Refining a minibinder against a Phenylobacterium DUF6265 protein

The target is a DUF6265 family protein from Phenylobacterium, or possibly one domain of it: MLIAAIAAAALCASDADVAAFEWMSGTWIAERPGGAIVRETWTASNGRAMTGVGQTVREGRPAVTEFMTITAEPAGITFTAYPEGQEKTAFVLRPGGGEGAVFENLAHDFPQRVIYRPCGADLCARIEGRVNGEPKGEDWRFRRVGPPNGALPPQN

The starting design is a 68-residue minibinder: MLRRIDRPADITFFRDLADDVDDDELRRQGVNLSKLAAALYDPSTGVYYLRSRNDDGGYDFYEYDPND

Here is the predicted structure of the unmutated complex.
């Protein structure tokens, strides 16, 4: 009885939960007003995690890099940002987000939400929250670059 | 006006800069743009929070008020 209950609970917290975000995998580029090029690359799920890296380049400015993860945690599926030179910040997946993913941390001012959704063949991303109590949001439209995740490179 | 500040609490900078920063004015204020890594517009006050690389491999933060 107790062993069966433990096994049922383990099935409810399966690796398939992270695999639900496989549509984010691959390399994505957004061009921004003002000339910044933002690249995000997400690994395919390994069953328990996806990892992402961000690179932002703008002429005459330092390059900025970022590390991010999506992991299954006791509190839920969690997006964690590891921004360069800043402390990590975790955002927990909200239930009922429709086609996309809304990761939330209401204890943070900005951002409070990190949002990804499919938008045609593109990846639409948004962050939103409050700056000194006022709502603020930023949007990126990422297009996929390079072969889709899982494609084999051409052989000679 | 540009002034140095402590890191804004509960704000995480990631991805790109805010697009409406006046580069020529920041340069006149003494900002080294080759070290300017991020800007975040504060709609409540009309100022920018700026994040710049420092010589120690970390970041310094500034408030820039284009209307002051």
């Amino acid at each position: 009885m107790l062993i069966a209950a433990i096994a049922a609970a383990a099935l409810c917290a399966s690796d398939a939960d992270v695999a639900a975000f496989e549509w984010m995998s691959g390399t994505w580029i957004a061009e921004r007003p003002g000339g910044a090029i933002v690249r995000e690359t997400w690994t395919a799920s390994n069953g328990r995690a996806m990892t992402g890296v961000g690179q932002t380049v703008r002429e005459g400015r330092p390059a900025v890099t970022e590390f991010m993860t999506i992991t299954a945690e006791p509190a839920g599926i969690t997006f964690t940002a590891y921004p360069e030179g800043q402390e990590k910040t975790a955002f927990v997946l909200r239930p009922g987000g429709g086609e996309g993913a809304v990761f939330e941390n209401l204890a943070h001012d900005f951002p409070q939400r990190v949002i990804y959704r499919p938008c045609g063949a593109d990846l639409c991303a948004r962050i939103e929250g409050r700056v000194n109590g006022e709502p603020k949001g930023e949007d990126w439209r990422f297009r996929r670059v390079g072969p889709p995740n899982g494609a084999l490179p051409p052989q000679n | 006006m540009l002034r140095r500040i402590d890191r804004p609490a509960d704000i995480t900078f990631f991805r790109d800069l805010a697009d409406d920063v006046d580069d020529d004015e920041l340069r006149r204020q003494g900002v080294n743009l080759s070290k300017l890594a991020a800007a975040l517009y504060d709609p409540s006050t009309g100022v920018y929070y700026l994040r710049s690389r420092n010589d120690d491999g970390g970041y310094d933060f500034y408030e820039y008020d284009p209307n002051d």

The site spans several target strands and their neighboring loops. It mixes hydrophobic residues, such as Phe110, Ile127 and Trp140, with charged ones, such as Arg32, Glu40, Arg61 and Lys136. The binder meets it with a long loop near its N-terminus and with residues in and around its own strands.

All structures and outcomes here are computed, and none has been checked by experiment. Each mutant makes one replacement in the binder and is compared with the baseline, meaning the best design so far.

Problem: Does binding to the target get worse or better with Phe13Tyr?

Solution: Worse, the prediction says. In the binder's long loop, Phe13 rests against target Gln86 and forms a backbone hydrogen bond with it. Tyrosine adds only a hydroxyl, yet the mutant cannot be placed reliably on the target, so there are no new contacts to explain the decline. Phe13 stays.

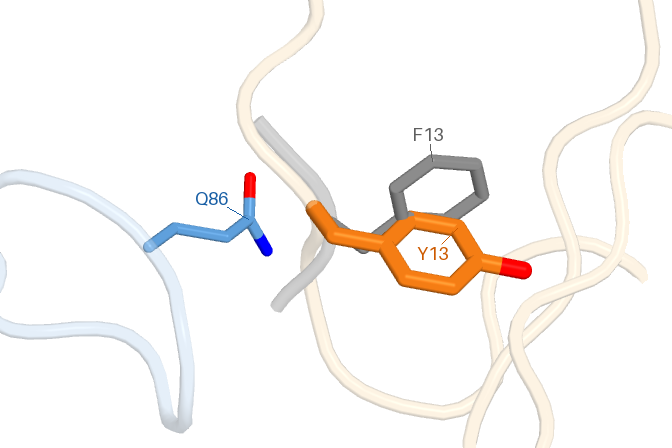
Phe13Tyr beside target Gln86, with the old side chain in gray, the new one in orange and the target in blue. Only one of the repeated predictions is pictured each time, with dashes for its possible hydrogen bonds; some don't hold up in repeat predictions, and the text doesn't count them.

Problem: Would you expect Tyr41Arg to loosen this binder's hold on the target?

Solution: No, the predicted hold tightens. This strand position keeps its backbone hydrogen bond to target Lys136, and the gains appear elsewhere: binder Ile11, Thr12 and Pro43 settle against target Phe110, His108 and Val131, respectively. Trading a rigid ring for a flexible side chain may let the binder seat itself better. This mutant becomes the baseline.

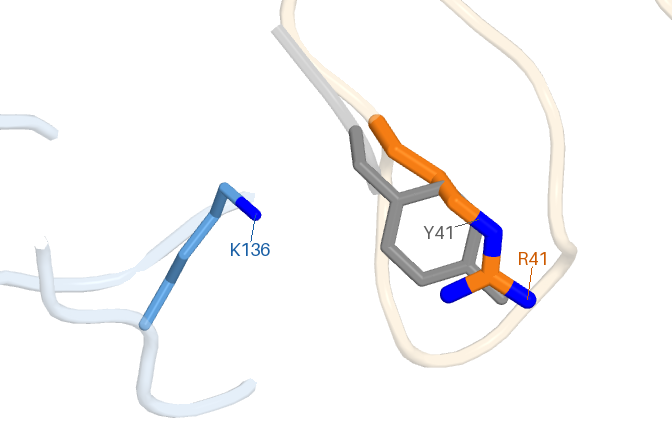
Tyr41Arg next to target Lys136.

Problem: What is the predicted effect of Arg7Met on binding?

Solution: Negligible. The binder's loop residue Arg7 lies against target Gln86 and forms a salt bridge with Glu87, whereas methionine only grazes Gln86. Nearby contacts shift, and binder Ile11 gains a backbone hydrogen bond to target Gln86. The salt bridge seems dispensable, or its loss is offset. The baseline is unchanged.

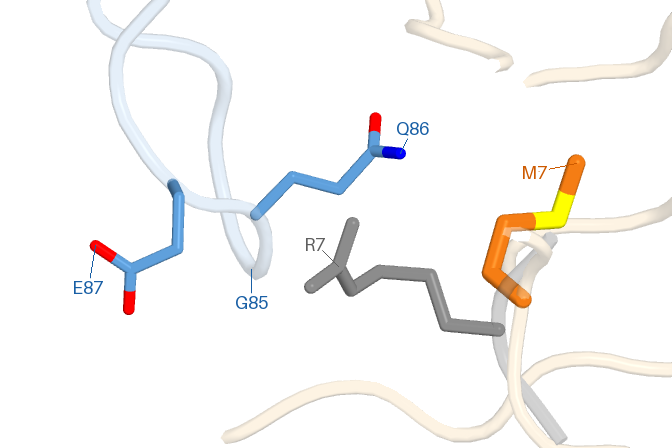
Arg7Met with target Gly85, Gln86 and Glu87.

Problem: The claim is that Leu33Ile binds better than the baseline. Agree or disagree?

Solution: Disagree; it is predicted to bind worse. Leu33, in a binder loop, only brushes the target loop from Gly60 to Pro62. Isoleucine sits more firmly against target Arg61, but the salt bridge from binder Arg7 to target Glu87 disappears. Branching next to the backbone may suit this loop poorly, and leucine is kept.

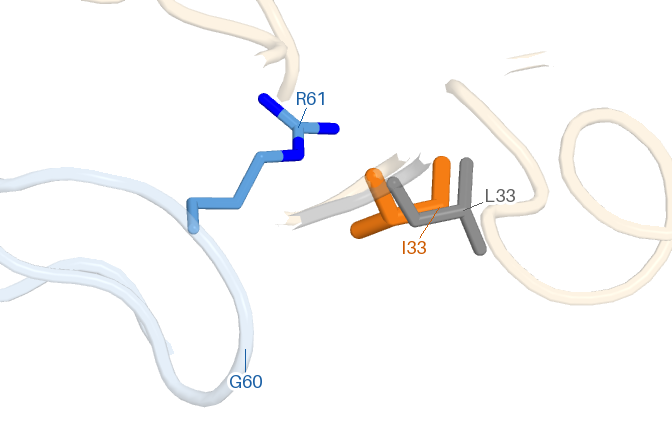
Leu33Ile near target Gly60 and Arg61.

Problem: Is binding likely to get worse or better with Thr45Arg?

Solution: Far worse, by prediction. The binder's Thr45 sits in a loop and has no lasting contact with the target, and the mutant finds no convincing bound arrangement. The contacts do not explain so large a drop, though threonine may help shape the turn between two strands. Thr45 remains.

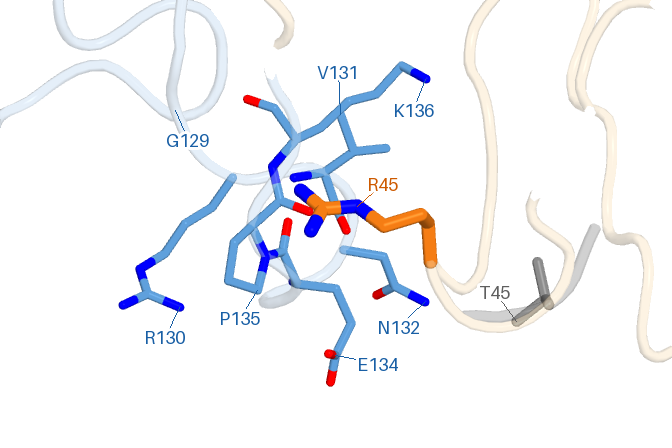
Thr45Arg, laid onto the earlier design's pose, with target residues including Val131, Asn132 and Glu134.

Problem: Would you expect Arg41Phe to loosen the binder's hold?

Solution: Yes, the modeled hold loosens. With phenylalanine, this strand position loses its backbone hydrogen bond to target Lys136 and hardly reaches that residue. Binder Pro43 also comes away from target Val131. Both tyrosine and phenylalanine trail arginine, which suggests that an aromatic ring fits less well here. Arg41 stays.

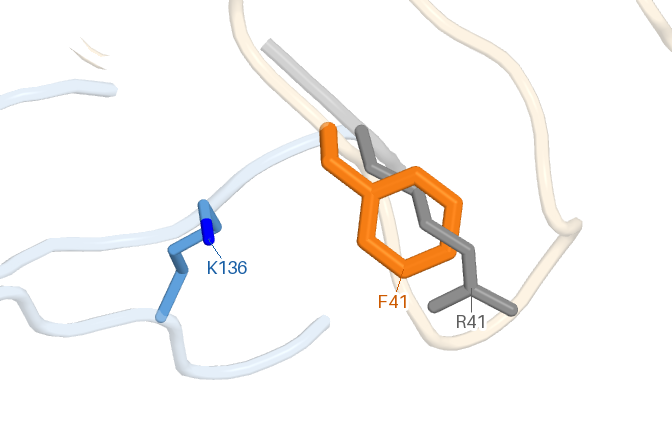
Arg41Phe next to target Lys136.

Problem: What verdict describes the computed effect of Phe14Tyr on binding?

Solution: Decline. From the binder's long loop, Phe14 nestles among target Glu66, Ala81, Pro111 and Ile127. Tyrosine leaves Pro111, reaches target Met68, Phe79 and Val114, and hydrogen bonds to Tyr116. Burying a hydroxyl in this largely hydrophobic pocket may cost more than the added contacts repay. Phenylalanine is retained.

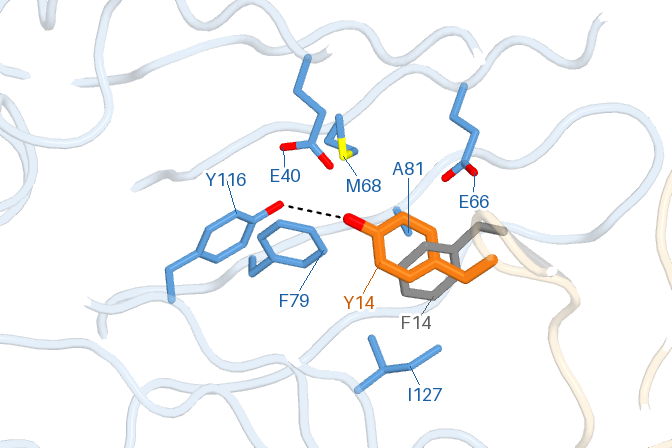
Phe14Tyr among target residues including Met68, Phe79, Tyr116 and Ile127.

Problem: Suppose someone says Arg15Val is a better binder than the baseline. Agree or disagree?

Solution: Disagree; its predicted binding is weaker. In the long loop, binder Arg15 forms a salt bridge with target Glu40 and a hydrogen bond with Tyr116. Valine keeps the backbone hydrogen bond to target Glu66 and lies along Val64, Thr65 and Glu66, but makes neither polar side-chain link. That loss probably explains the result, and Arg15 stays.

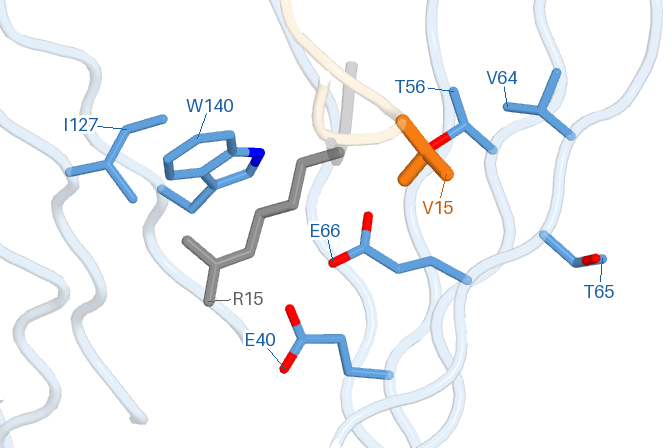
Arg15Val with target residues including Glu40, Val64, Thr65 and Glu66.

Problem: Can you tell whether binding gets worse or better with Val21Asp?

Solution: It is expected to get worse. The binder's loop residue Val21 just skims target Arg61. Aspartate might seem a natural partner for that arginine, but it makes no stable target contact. Binder Asp16 pairs with target Arg61 instead, while binder Ile11 leaves target Phe110. These mixed shifts offer no clear cause, and valine is kept.

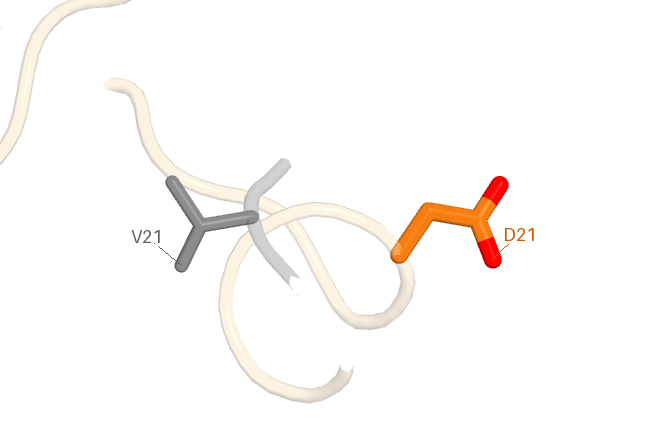
Val21Asp, with the old binder laid onto the new pose and no target residue close enough to draw.

Problem: Would you expect Leu36Trp to loosen the hold on the target?

Solution: Yes, the predicted hold loosens greatly. Either side chain at this loop position leans on target Arg61, so the larger ring finds no new partner. Meanwhile binder Ile11 and Pro43 lose touch with target Phe110 and Val131, respectively. The bulk may disturb how the binder sits, although these modest changes hardly explain the size of the drop. Leu36 remains.

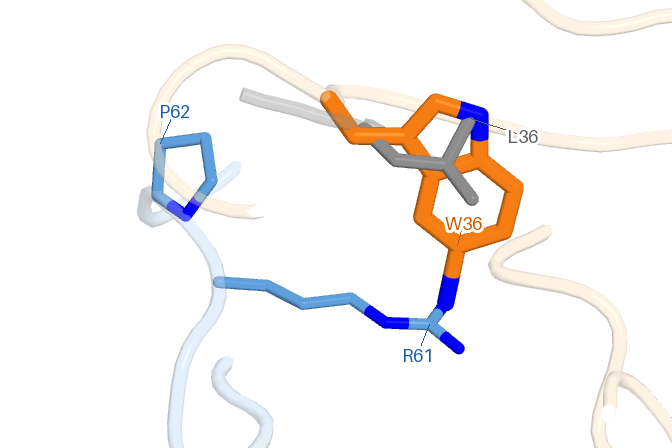
Leu36Trp beside target Arg61 and Pro62.

Problem: What is the expected binding consequence of Asp16Tyr?

Solution: Decline. Asp16, in the binder's long loop, forms a salt bridge with target Arg32 and a hydrogen bond with Trp140. Tyrosine still touches target Ala36 and Thr56 and finds a hydrogen bond to Arg58, but gives up both original polar links. A compact, negatively charged side chain appears to match this spot better, so Asp16 stays.

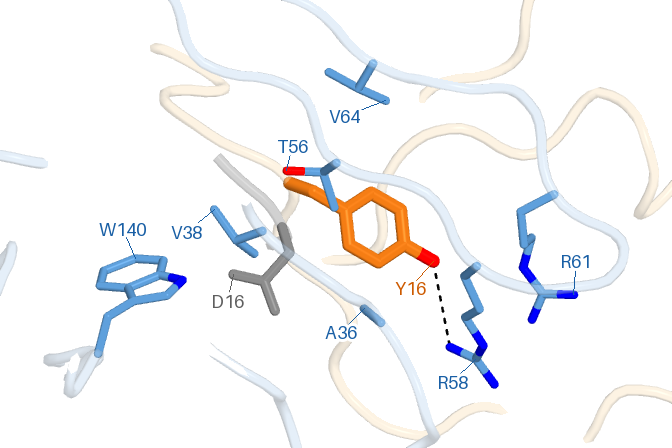
Asp16Tyr with target residues including Ala36, Thr56, Arg58 and Trp140.

Problem: The claim is that Tyr49His outbinds the baseline. Agree or disagree?

Solution: Disagree; computed binding is worse. From a binder strand, Tyr49 rests on target Val131, while histidine keeps no consistent contact with the target. The smaller, more polar ring is presumably less able to cover that hydrophobic side chain. Tyrosine is retained.

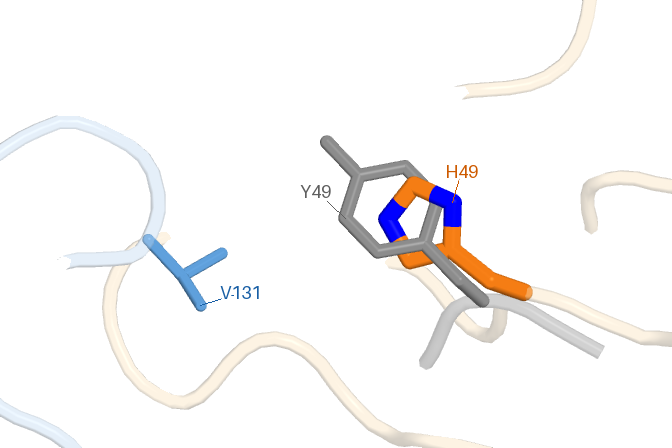
Tyr49His near target Val131.

Problem: Does binding get worse or better with Arg7Ala?

Solution: Better, the prediction says. Alanine gives up the salt bridge to target Glu87 and only grazes Gly85. However, binder Pro8 and Ile11 gain backbone hydrogen bonds to target Gln86, and binder Phe14 trades contact with target Glu66 for Phe79. Since methionine also removes the charge but brings no benefit, small size may be what lets this loop settle. The new baseline carries Arg7Ala and Tyr41Arg.

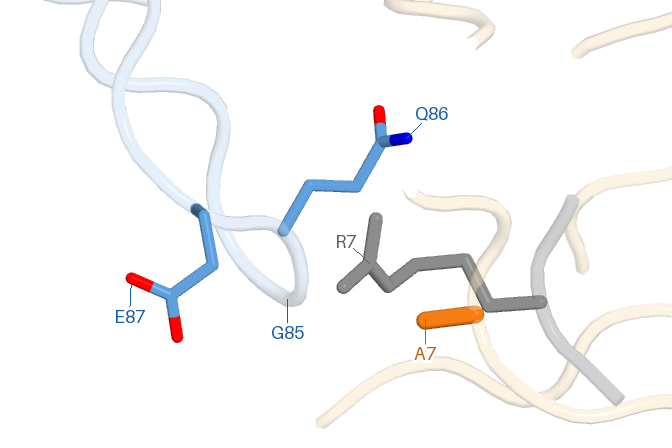
Arg7Ala with target Gly85, Gln86 and Glu87.

Problem: Would you expect Lys35Arg to loosen the binder's grip?

Solution: No, the modeled grip is about the same. Both side chains are positively charged, and both make only glancing contact with target Pro62 from this binder loop. A conservative replacement at the edge of the interface apparently matters little. The baseline keeps Lys35.

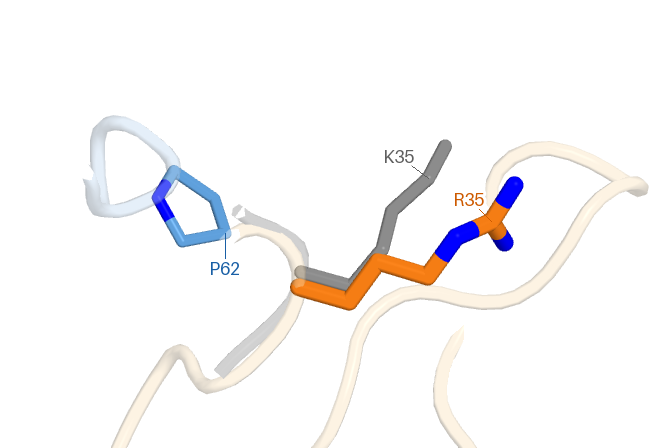
Lys35Arg beside target Pro62.

Problem: How would you sum up the predicted effect of Leu33Arg on binding?

Solution: A steep decline. Binder Leu33 lightly touches the target loop around Arg61, and with arginine in its place no dependable complex emerges. Charge repulsion is possible, but there are no contacts to confirm it. Given that isoleucine also falls short, leucine's particular shape may support this binder loop. Leu33 stays.

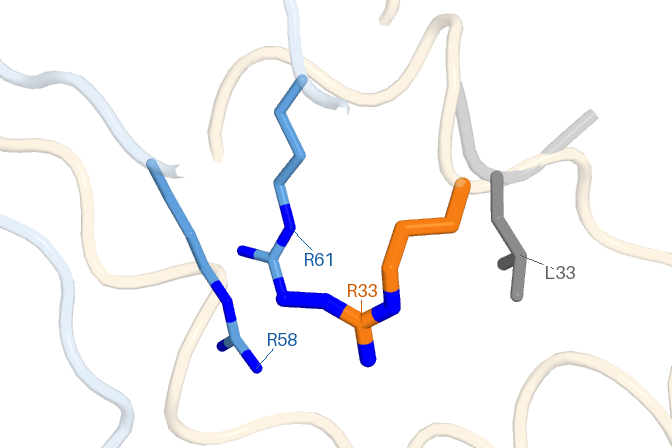
Leu33Arg near target Arg58 and Arg61.

Problem: Suppose someone says Leu17Met binds better than the baseline. Agree or disagree?

Solution: Agree; it is predicted to bind better. In the long loop, binder Leu17 lies against target Glu138 and Trp140, whereas methionine reaches Phe110 and Ile127. Its flexible, unbranched chain seems well suited to that hydrophobic patch. Binder Thr12 and Ala18 also gain backbone hydrogen bonds to target His108 and Glu138, respectively. Leu17Met joins the baseline.

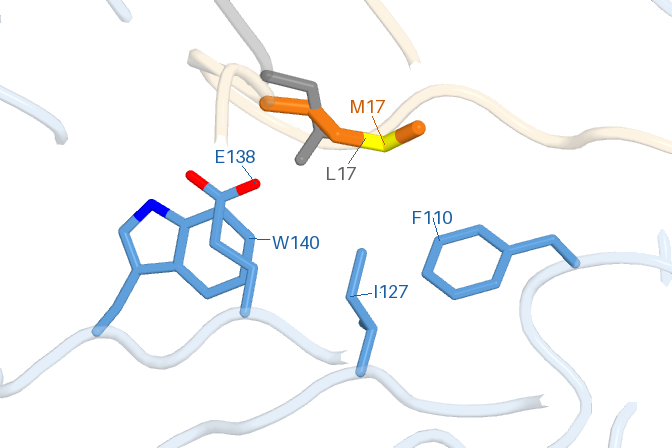
Leu17Met among target Phe110, Ile127, Glu138 and Trp140.

Problem: Is binding likely to get worse or better with Asp10Leu?

Solution: It is predicted to get far worse. The binder's loop residue Asp10 sits close to the like charge of target Asp109, but its backbone hydrogen bonds to the backbones of target Asp109 and Phe110. Leucine removes the repulsion and still touches Asp109, yet the backbone pairing is gone. Aspartate may favor the loop shape that this pairing requires, and it is kept.

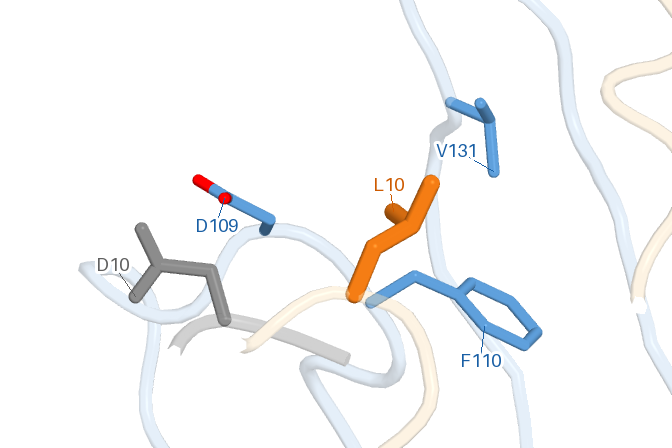
Asp10Leu, with the old binder laid onto the new pose, beside target Asp109, Phe110 and Val131.

Problem: Would you expect Arg15Leu to loosen the hold on the target?

Solution: Yes, the computed hold loosens sharply. Leucine preserves this loop position's backbone hydrogen bond to target Glu66 and its contact with Trp140, but loses the links to Glu40 and Tyr116 and the contacts with Val38 and Phe142. As with valine, hydrophobic contact seems a poor substitute for arginine's reach and charged tip. Arg15 stays.

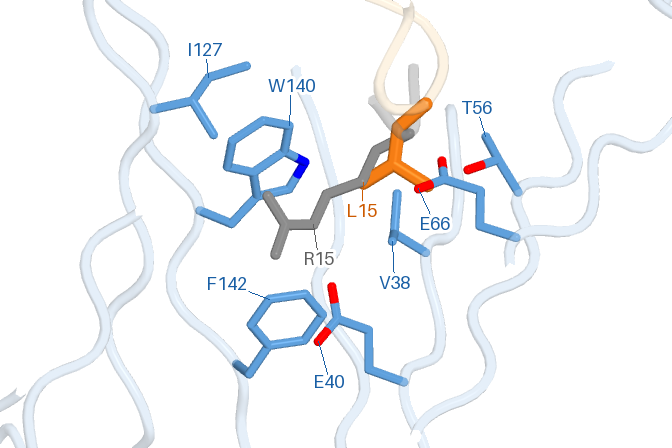
Arg15Leu with target residues including Val38, Glu40, Glu66 and Trp140.

The best design overall carries Arg7Ala, Leu17Met and Tyr41Arg, and is predicted to bind far better than the starting design.

Its sequence is: MLRRIDAPADITFFRDMADDVDDDELRRQGVNLSKLAAALRDPSTGVYYLRSRNDDGGYDFYEYDPND

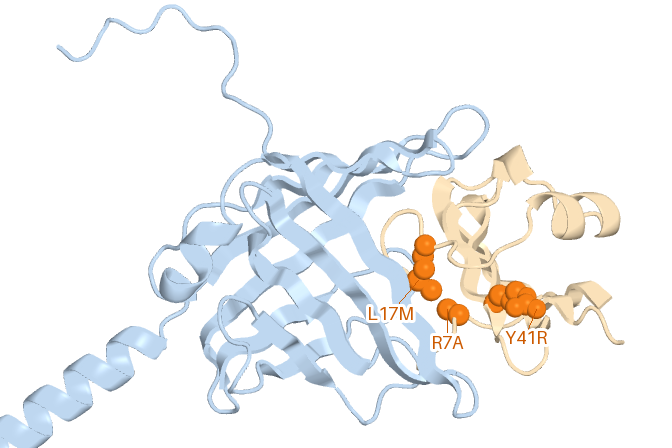
The whole final complex, with the target in pale blue, the binder in pale orange and the side chains changed by Arg7Ala, Leu17Met and Tyr41Arg as orange spheres.

The predictions favor a binder whose long loop carries much of the interface. Binder Asp10 and Thr12 hydrogen bond along target His108 to Phe110, while Pro8, Ile11 and Phe13 make backbone hydrogen bonds with target Gln86. Further along, the preferred side chains are phenylalanine at 14 for the target's hydrophobic pocket, arginine at 15 for target Glu40 and Tyr116, aspartate at 16 for target Arg32 and Trp140, and methionine at 17 for target Phe110 and Ile127. A small residue is favored at binder position 7. Binder residues 40 to 43 form another patch around target Val131 and Lys136, where arginine at 41 does better than either aromatic residue tried.

The predictions argue against adding a hydroxyl to binder Phe13 or Phe14, and against trading the charged residues at 10, 15 and 16 for hydrophobic or aromatic ones. They also favor keeping binder Val21, Leu33, Leu36, Thr45 and Tyr49, even though these touch the target only modestly or not at all. At those positions, the replacements most worth avoiding are arginine at 33 or 45 and tryptophan at 36.